The target was an arthropod glucosamine 6-phosphate N-acetyltransferase, possibly a single domain of it: MKSCPGHYYVTVIEDTDKGEIIGSATLACELKFIRGCAKRGRLEDVVVNNEYRGKQLGKLIVSTITLLAKQVGCYKIGLDCKDEMKPFYSSIGYGSEQGNDNTMIIRF

The starting binder was an antibody Fv, numbered sequentially along each chain: VH: EVQLVQSGAEVKKPGDSLKISCKGSGYTSLFNRDGWVRQKPGKGLEWMGIIYPFIDITRYSPSSLGQVSISVDKSISTAYLQWSSLKASDTAMYYCARIEDPPDTGYVRFPFKYWGQGTLVTVSS VL: QSVLTQPPSVSAAPGQKVTISCSGSNSKFAKLPVSWYQQLPETAPKLLIYENNKRPSGIPDRFSGSKSGTSATLGITGLQTGDEADYYCGTHDYNTAYTVFGTGTKVTVL

Here is the predicted structure of the unmutated complex.
């Protein structure tokens, strides 16, 4: 049996003068057997260098990876965030799904 | 100076199609969001929807979903509001409005800072 | 959906103060930012206040905003004949991505 691990797309922003990575985010894609093997995306691990905050880097990274998810055929993209970050993600176009916006966990 | 200039007034009949426009000029951020707001005669402001042009995602109010289409042509900085079949109840003033992020700070929390002059749409038999 | 209720009208003499309330029926309103818009007769709306109490450049400080719980207030001091207009509150629900405007308040200068 050949495994097909999830597709991961890492987007980075580099300061080309210094050769340093100043921001990154990951798109994790799952294949779902909904007619035609549709993809479901997750936005993970958004990181922006604190010295570069206020230059819209977070918005650029998240928006770019959101567009990437759309272009690679994801039927949706989701994320988890702290309540204080809701206005930020909402400014990009994220929102809750009615009836499907609960998170349930078991800690071990 | 951001300016939003809307297309001219329209007089239509029930069943007609219509596409009205809102052209932006001046400073424009990649992350601008353009909304449409209607005001029926003698009534208040009613939000219809908003578009996020960078990712091409549109959000509609419940009353507008399935009734109109919001789109943008980024190459000419123009947003559109479109009906396939007008009703007499669509008679209203239609404003476009923009949320524009400051170029140096990230985002603002959804104030419509810039407004077009309005497009009067009259639908009568 | 959410309803933002405003008084239909308020009035005062020139130089006086008026206040306009904006009340949300949804408990989420307490955590949402409120903006205020002025619509002069036969003109497009104009932003007066954003994020509850911040003024854009060019808005005089006689316009003020505040918010407590599920209620927000616009204050206008030093009332002038040019302030006669309709005033709307507005908010954005970060979960649904909907924007909602209030029912509107007509300010009359006596």

The target site comprised a helical stretch around Lys59–Lys70, a second around Lys86–Ile92, and adjoining loops. Heavy-chain CDR-H1 and CDR-H2 lay against both stretches, CDR-H3 reached across them and paired Asp101 with target Lys59, and light-chain CDR-L3 met target Lys86, Pro87, Ser90 and Ser96. All structures and binding effects described here were computed, and none was measured. Each trial was compared with the reference, the best design up to that point.

In the first trial, the predicted effect of heavy-chain Tyr107→Val with light-chain Tyr94→His was negative. Tyr107 had rested on target Pro87 and Phe88, whereas valine made no lasting contact. His94 exchanged the tyrosine's packing against target Lys86, Pro87 and Ser90 for a backbone hydrogen bond to Ser90. Either loss could have been responsible.

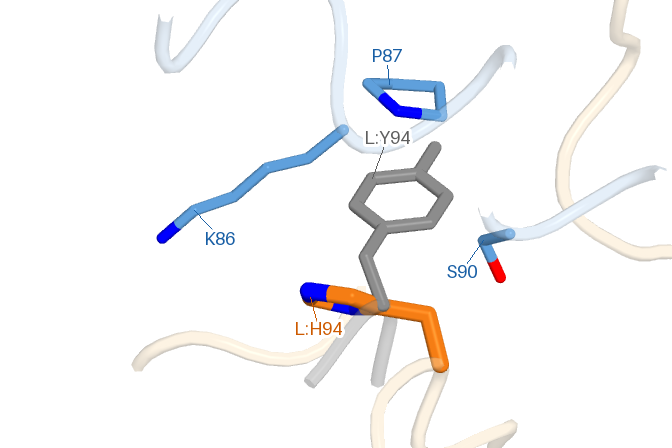
Light-chain Tyr94→His beside target Lys86, Pro87 and Ser90, with the old side chain gray, the new one orange and target residues blue. The close-ups each come from a single predicted structure, whose polar contacts are dashed; the text counts only contacts that most of the models share.

In silico, heavy-chain Phe54→Trp with light-chain Tyr94→Arg lowered affinity sharply. Phe54 had lain against target Ser63, but the mutant could not be placed on the target with confidence. Added bulk at position 54, or a positive charge near target Lys86, may have interfered.

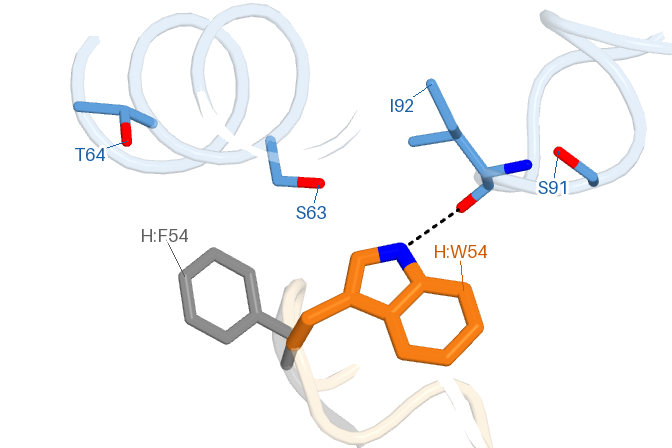
Heavy-chain Phe54→Trp with target Ser63, Thr64, Ser91 and Ile92.

With heavy-chain Tyr107→Ile and Phe110→Asp, the complex was predicted to form about as readily, and the reference was retained. Neither new residue held a contact, so Tyr107's packing and that of Phe110 on target Ser90 and Ser91 disappeared. Heavy-chain Phe54 gained target Leu67, while Ile55 lost target Ile92. The contacts did not explain why losing both rings cost so little.

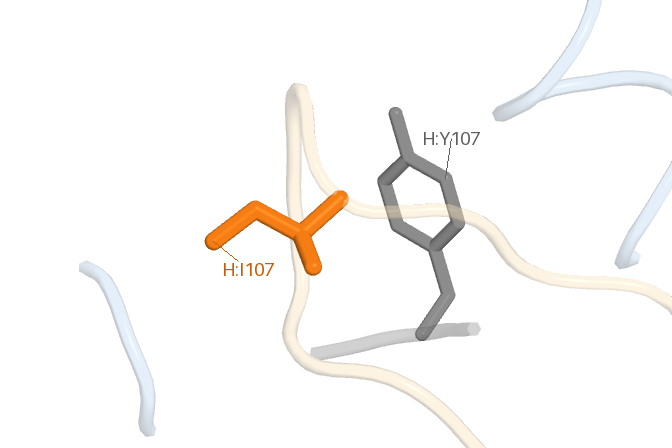
Heavy-chain Tyr107→Ile, with the old binder overlaid on the new pose and no target residue near enough to draw.

For heavy-chain Arg33→Tyr with Gly106→Leu, the computed change in binding was a decrease. Arg33 had packed against target Ser91 while sitting near the like charge of Lys59. Tyrosine removed that repulsion and hydrogen-bonded to the Ser91 backbone, and Leu106 reached target Met85 where glycine had only grazed Lys59. These apparent gains left the decline unexplained.

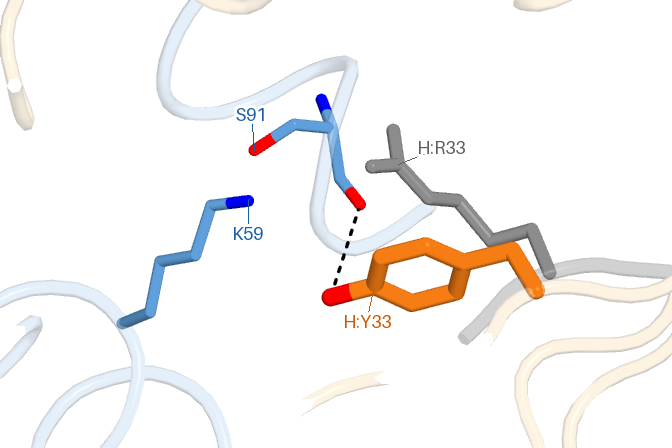
Heavy-chain Arg33→Tyr with target Lys59 and Ser91.

When heavy-chain Gly106→Asp and light-chain Tyr94→His were introduced, predicted binding was essentially unchanged, and neither was kept. Asp106 only skirted the target's Arg53–Gln56 loop. This time His94 preserved the tyrosine's packing on target Lys86, Pro87 and Ser90, suggesting that a smaller ring could sometimes serve.

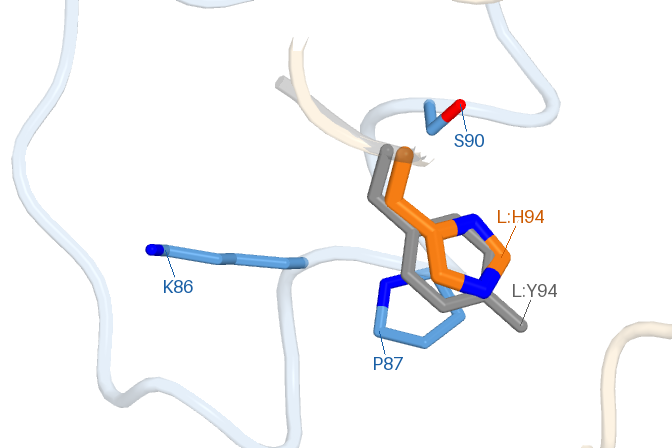
Light-chain Tyr94→His with target Lys86, Pro87 and Ser90.

The modelled effect of heavy-chain Phe54→Tyr with light-chain Tyr94→Arg was strongly negative. Again no reliable complex emerged, although position 54 had gained only a hydroxyl. Arg94, common to both trials that ended this way, was the likelier cause, though it was never tested alone.

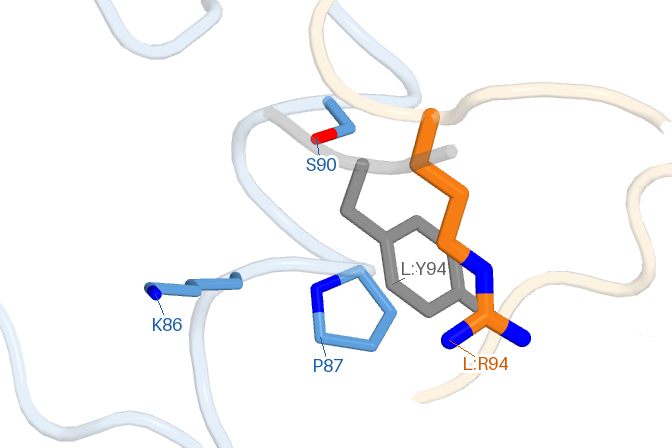
Light-chain Tyr94→Arg with target Lys86, Pro87 and Ser90.

Heavy-chain Tyr107→Glu with light-chain Ala97→Val was expected to raise affinity, and the pair entered the reference. Glu107 left target Pro87 and Phe88 and lay at the fringe of Lys59, a complementary charge, without forming a salt bridge. Val97 packed against target Ser90, where alanine had made no stable contact, and heavy-chain Val108 gained target Ser91. Either mutation might have supplied the benefit.

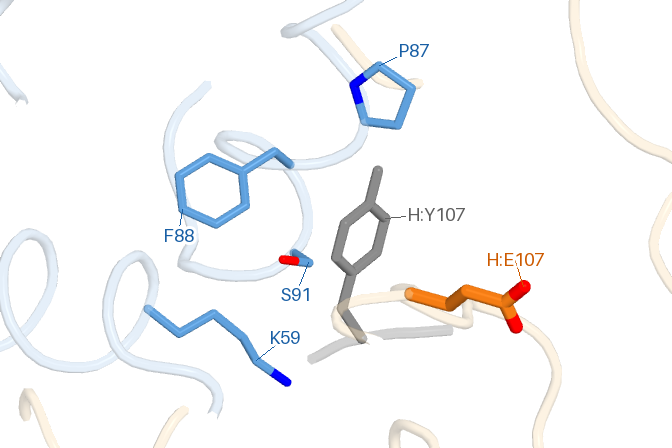
Heavy-chain Tyr107→Glu with target Lys59, Pro87, Phe88 and Ser91.

Upon heavy-chain Arg59→Thr and Val108→Asp, the complex was predicted to form less readily. The short threonine lost the arginine's hydrogen bond to the backbone of target Gly93. Asp108 gained a salt bridge to target Lys59 and still touched Phe88 and Ser91, but gave up Pro87. The salt bridge apparently could not offset the lost bond, the cost of a charge on a largely nonpolar patch, or both.

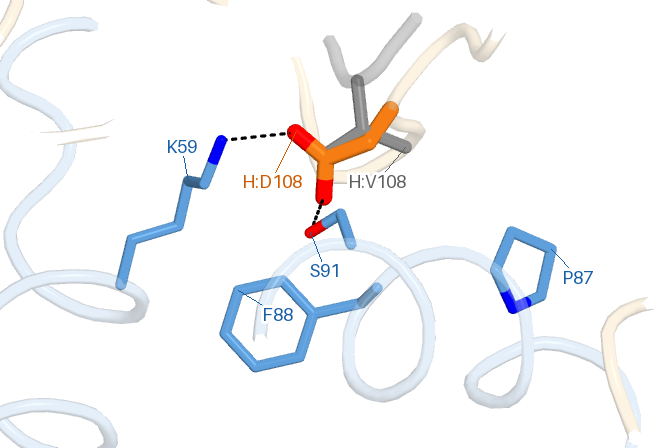
Heavy-chain Val108→Asp with target Lys59, Pro87, Phe88 and Ser91.

The computed change for heavy-chain Asn32→Arg with Ile55→Thr was an increase in binding, and both were carried forward. Position 32 made no persistent contact before or after. Thr55 kept the isoleucine's packing on target Ser63 and Thr66, lost Ile92, and formed a backbone hydrogen bond to Lys70. Light-chain Val97 shifted from target Ser90 to Gly93. A smaller, polar residue plausibly suited this hydroxyl-bearing helix face, although an indirect role for Arg32 remained possible.

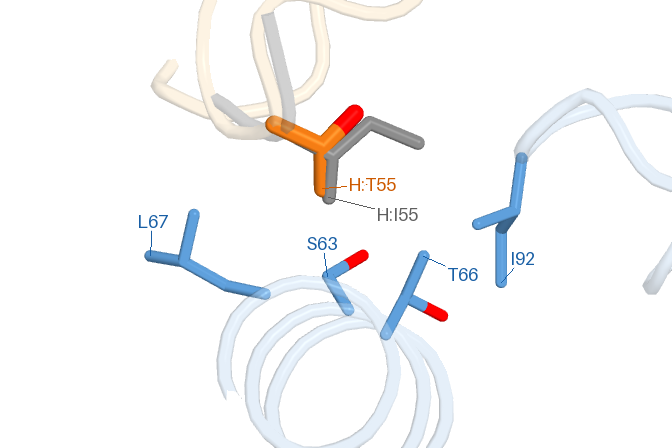
Heavy-chain Ile55→Thr with target Ser63, Thr66, Leu67 and Ile92.

When light-chain Tyr94→His and Val97→Ala were introduced, modelled binding was greatly weakened. His94 still packed on target Pro87 and Ser90 but lacked the backbone hydrogen bond to Ser90 that Tyr94 now made. Ala97 lost target Gly93, and heavy-chain Phe110 came away from Pro87, Ser90 and Ser91. Shrinking both CDR-L3 residues seemed to loosen the neighboring CDR-H3 as well.

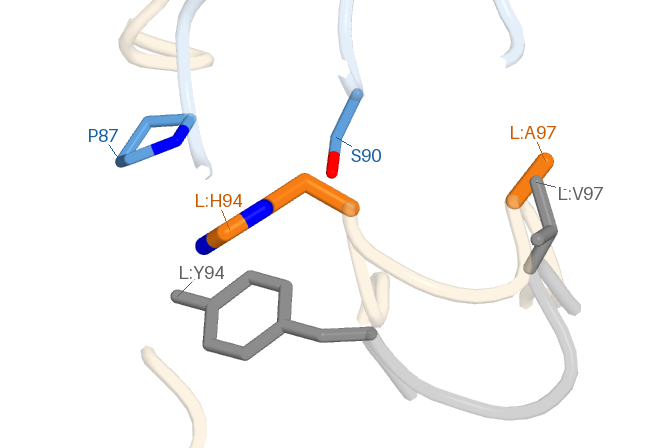
Light-chain Tyr94→His and Val97→Ala with target Pro87 and Ser90, the old binder overlaid on the new pose.

The predicted effect of light-chain His92→Leu with Tyr94→Leu was negative. Leucine could not replace the hydrogen bond from His92 to target Ser90. Leu94 retained Pro87 and the backbone bond to Ser90 but no longer packed on that serine. Light-chain Asn95 also lost a hydrogen bond to target Ser96, heavy-chain Phe110 lost Pro87, and light-chain Val97 returned from Gly93 to Ser90. Purely aliphatic side chains appeared ill suited to this polar spot.

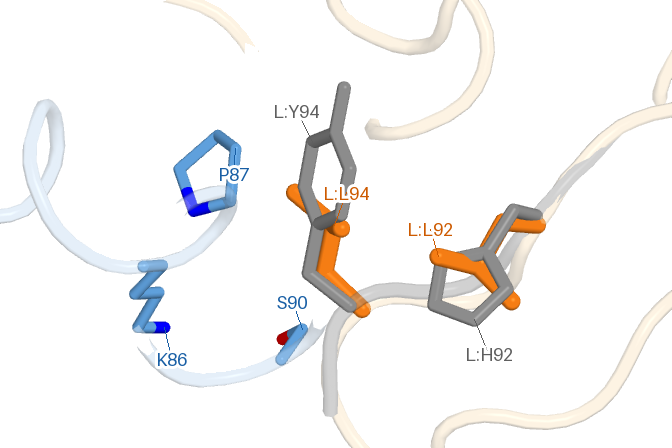
Light-chain Tyr94→Leu and His92→Leu with target Lys86, Pro87 and Ser90.

In silico, heavy-chain Glu107→Gly with light-chain Val97→Ala lowered affinity. Gly107 merely brushed target Pro87, and the negative charge near Lys59 was gone. Ala97 exchanged packing on target Gly93 for glancing contact with target Ser90 and Tyr94. Heavy-chain Thr55 gained target Leu67, but light-chain Asn95 again lost a bond to Ser96. This second decline with Ala97 supported a role for valine without isolating it.

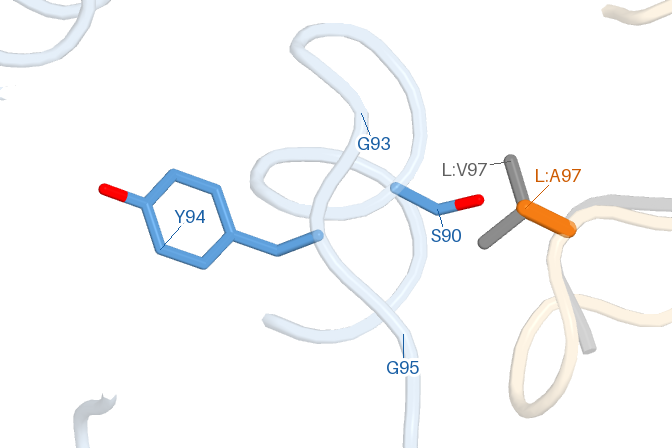
Light-chain Val97→Ala with target Ser90, Gly93, Tyr94 and Gly95.

With heavy-chain Thr105→Gln and light-chain Asp93→Glu, the modelled complex formed about as readily, and the reference stood. Position 105 stayed at the edge of target Gly54, with glutamine also nearing Gln56, and position 93 stayed at the edge of Ser90. Both were probably too peripheral for the extra length to matter.

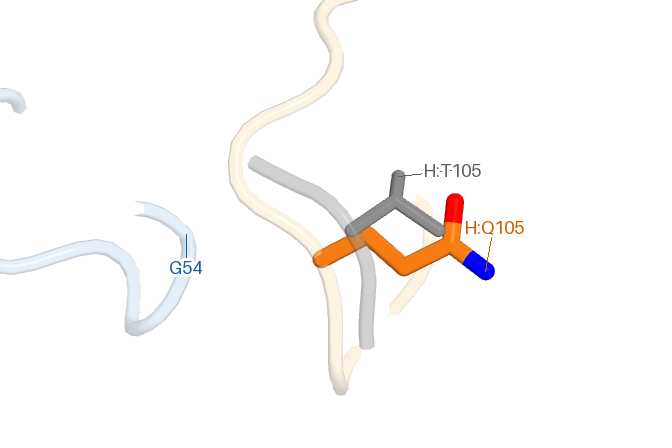
Heavy-chain Thr105→Gln with target Gly54.

For heavy-chain Gly106→Asp with Pro111→Glu, the predicted change in binding was an increase, and this design became the reference. Where glycine had scarcely reached target Gly54, Asp106 packed against it and hydrogen-bonded to the backbone of Gly54, Lys55 and Gln56. Carboxylates are well suited to such runs of backbone amides. Heavy-chain Arg33 traded packing on target Ser91 for a bond to its backbone, and the backbone of heavy-chain Asp56 bonded to target Lys70. Position 111 made no steady contact either way. Since Asp106 had only skirted this loop earlier, its engagement may have depended on Glu111 or on the intervening mutations.

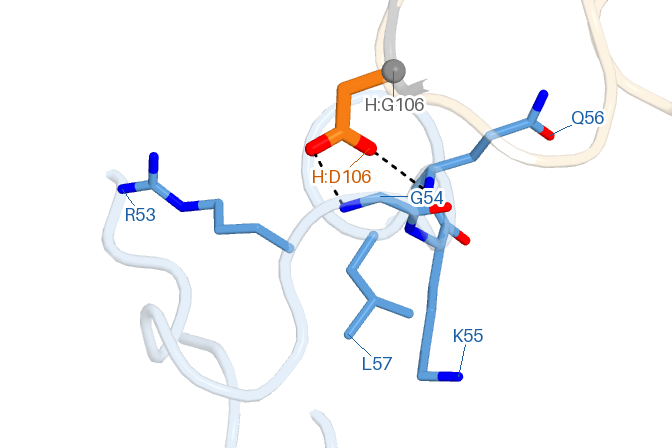
Heavy-chain Gly106→Asp with target Arg53, Gly54, Lys55, Gln56 and Leu57.

When heavy-chain Phe54→Ser and light-chain Val97→Phe were introduced, computed binding was weakened. Ser54 only grazed target Ser63 and Leu67, and the larger Phe97 rested on target Gly95 instead of Gly93. Heavy-chain Arg33 and Tyr52 gained packing on target Ser91, but heavy-chain Tyr52 and light-chain Tyr94 lost their bonds to Ser90, as did heavy-chain Asp56 to Lys70. The altered sizes may have shifted the fit.

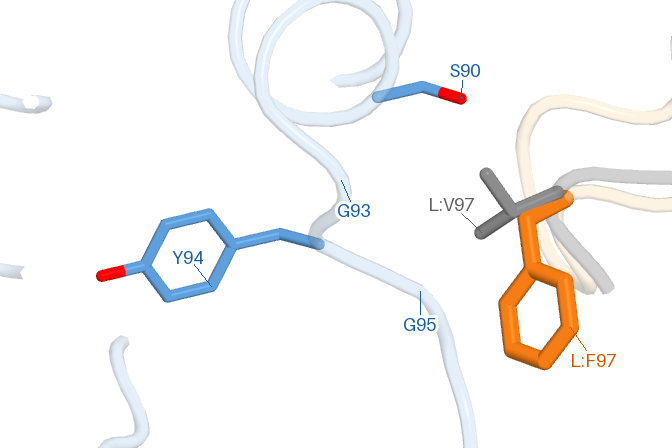
Light-chain Val97→Phe with target Ser90, Gly93, Tyr94 and Gly95.

The predicted effect of heavy-chain Phe31→Pro with Asp56→Gly was negative. Phe31 had covered target Gln56, Lys59 and Leu60, whereas proline reached only Lys59. Gly56 lost the backbone bond to target Lys70. Heavy-chain Arg33, Tyr52 and Glu107 lost bonds to target Ser91, Ser90 and Lys59, respectively, and Arg33 again approached the like charge of Lys59. Renewed Arg33 packing on Ser91 and a backbone bond from heavy-chain Thr105 to target Gln56 apparently did not compensate.

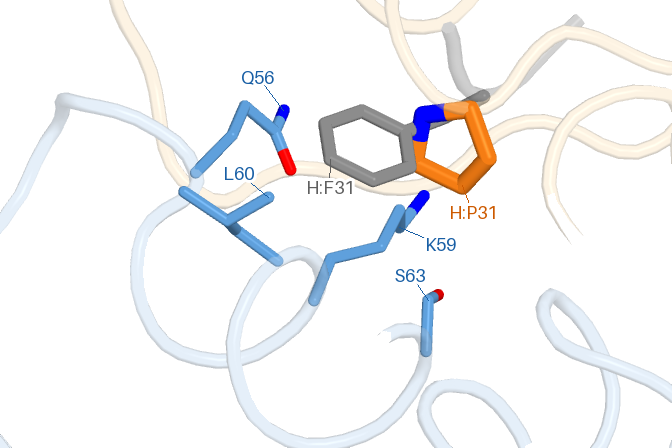
Heavy-chain Phe31→Pro with target Gln56, Lys59, Leu60 and Ser63.

The best design carried heavy-chain Asn32→Arg, Ile55→Thr, Gly106→Asp, Tyr107→Glu and Pro111→Glu, together with light-chain Ala97→Val. It was predicted to bind far better than the starting Fv, through a confidently modelled interface.

Its sequence was: VH: EVQLVQSGAEVKKPGDSLKISCKGSGYTSLFRRDGWVRQKPGKGLEWMGIIYPFTDITRYSPSSLGQVSISVDKSISTAYLQWSSLKASDTAMYYCARIEDPPDTDEVRFEFKYWGQGTLVTVSS VL: QSVLTQPPSVSAAPGQKVTISCSGSNSKFAKLPVSWYQQLPETAPKLLIYENNKRPSGIPDRFSGSKSGTSATLGITGLQTGDEADYYCGTHDYNTVYTVFGTGTKVTVL

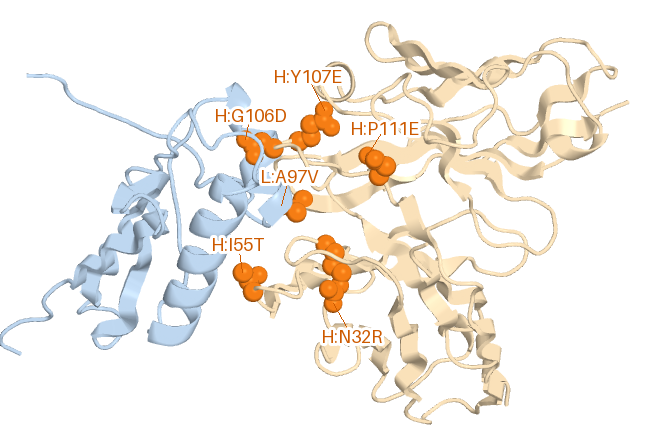
The final complex, with the target pale blue, the binder pale orange and side chains differing from the start as orange spheres.

Although paired mutations left individual contributions uncertain, the predictions favored an acidic CDR-H3 facing the target's Gly54–Lys59 segment: heavy-chain Asp101 paired with Lys59, Glu107 nearby, and Asp106 on the loop backbone. Along the adjoining helix, they favored aromatic heavy-chain Phe31 and Phe54, a small polar Thr55, and Asp56 beside target Lys70. The target's Pro87–Gly93 stretch was best served by packing from heavy-chain Val108 and light-chain Tyr94 and Val97, with hydrogen bonds from heavy-chain Arg33, Tyr52 and Arg59 and light-chain His92. Light-chain Asn95 added bonds to target Lys86 and Ser96. Heavy-chain Phe110 also packed in this region but had been dispensable in one early variant.

The predictions most strongly disfavored designs with arginine at light-chain position 94, or with light-chain positions 94 and 97 reduced together. They also weighed against removing the hydrogen-bonding side chains directed at target Ser90 and Gly93, placing a charge at heavy-chain position 108, losing the rings at heavy-chain positions 31 and 54, and replacing light-chain Val97 with a smaller or much larger residue.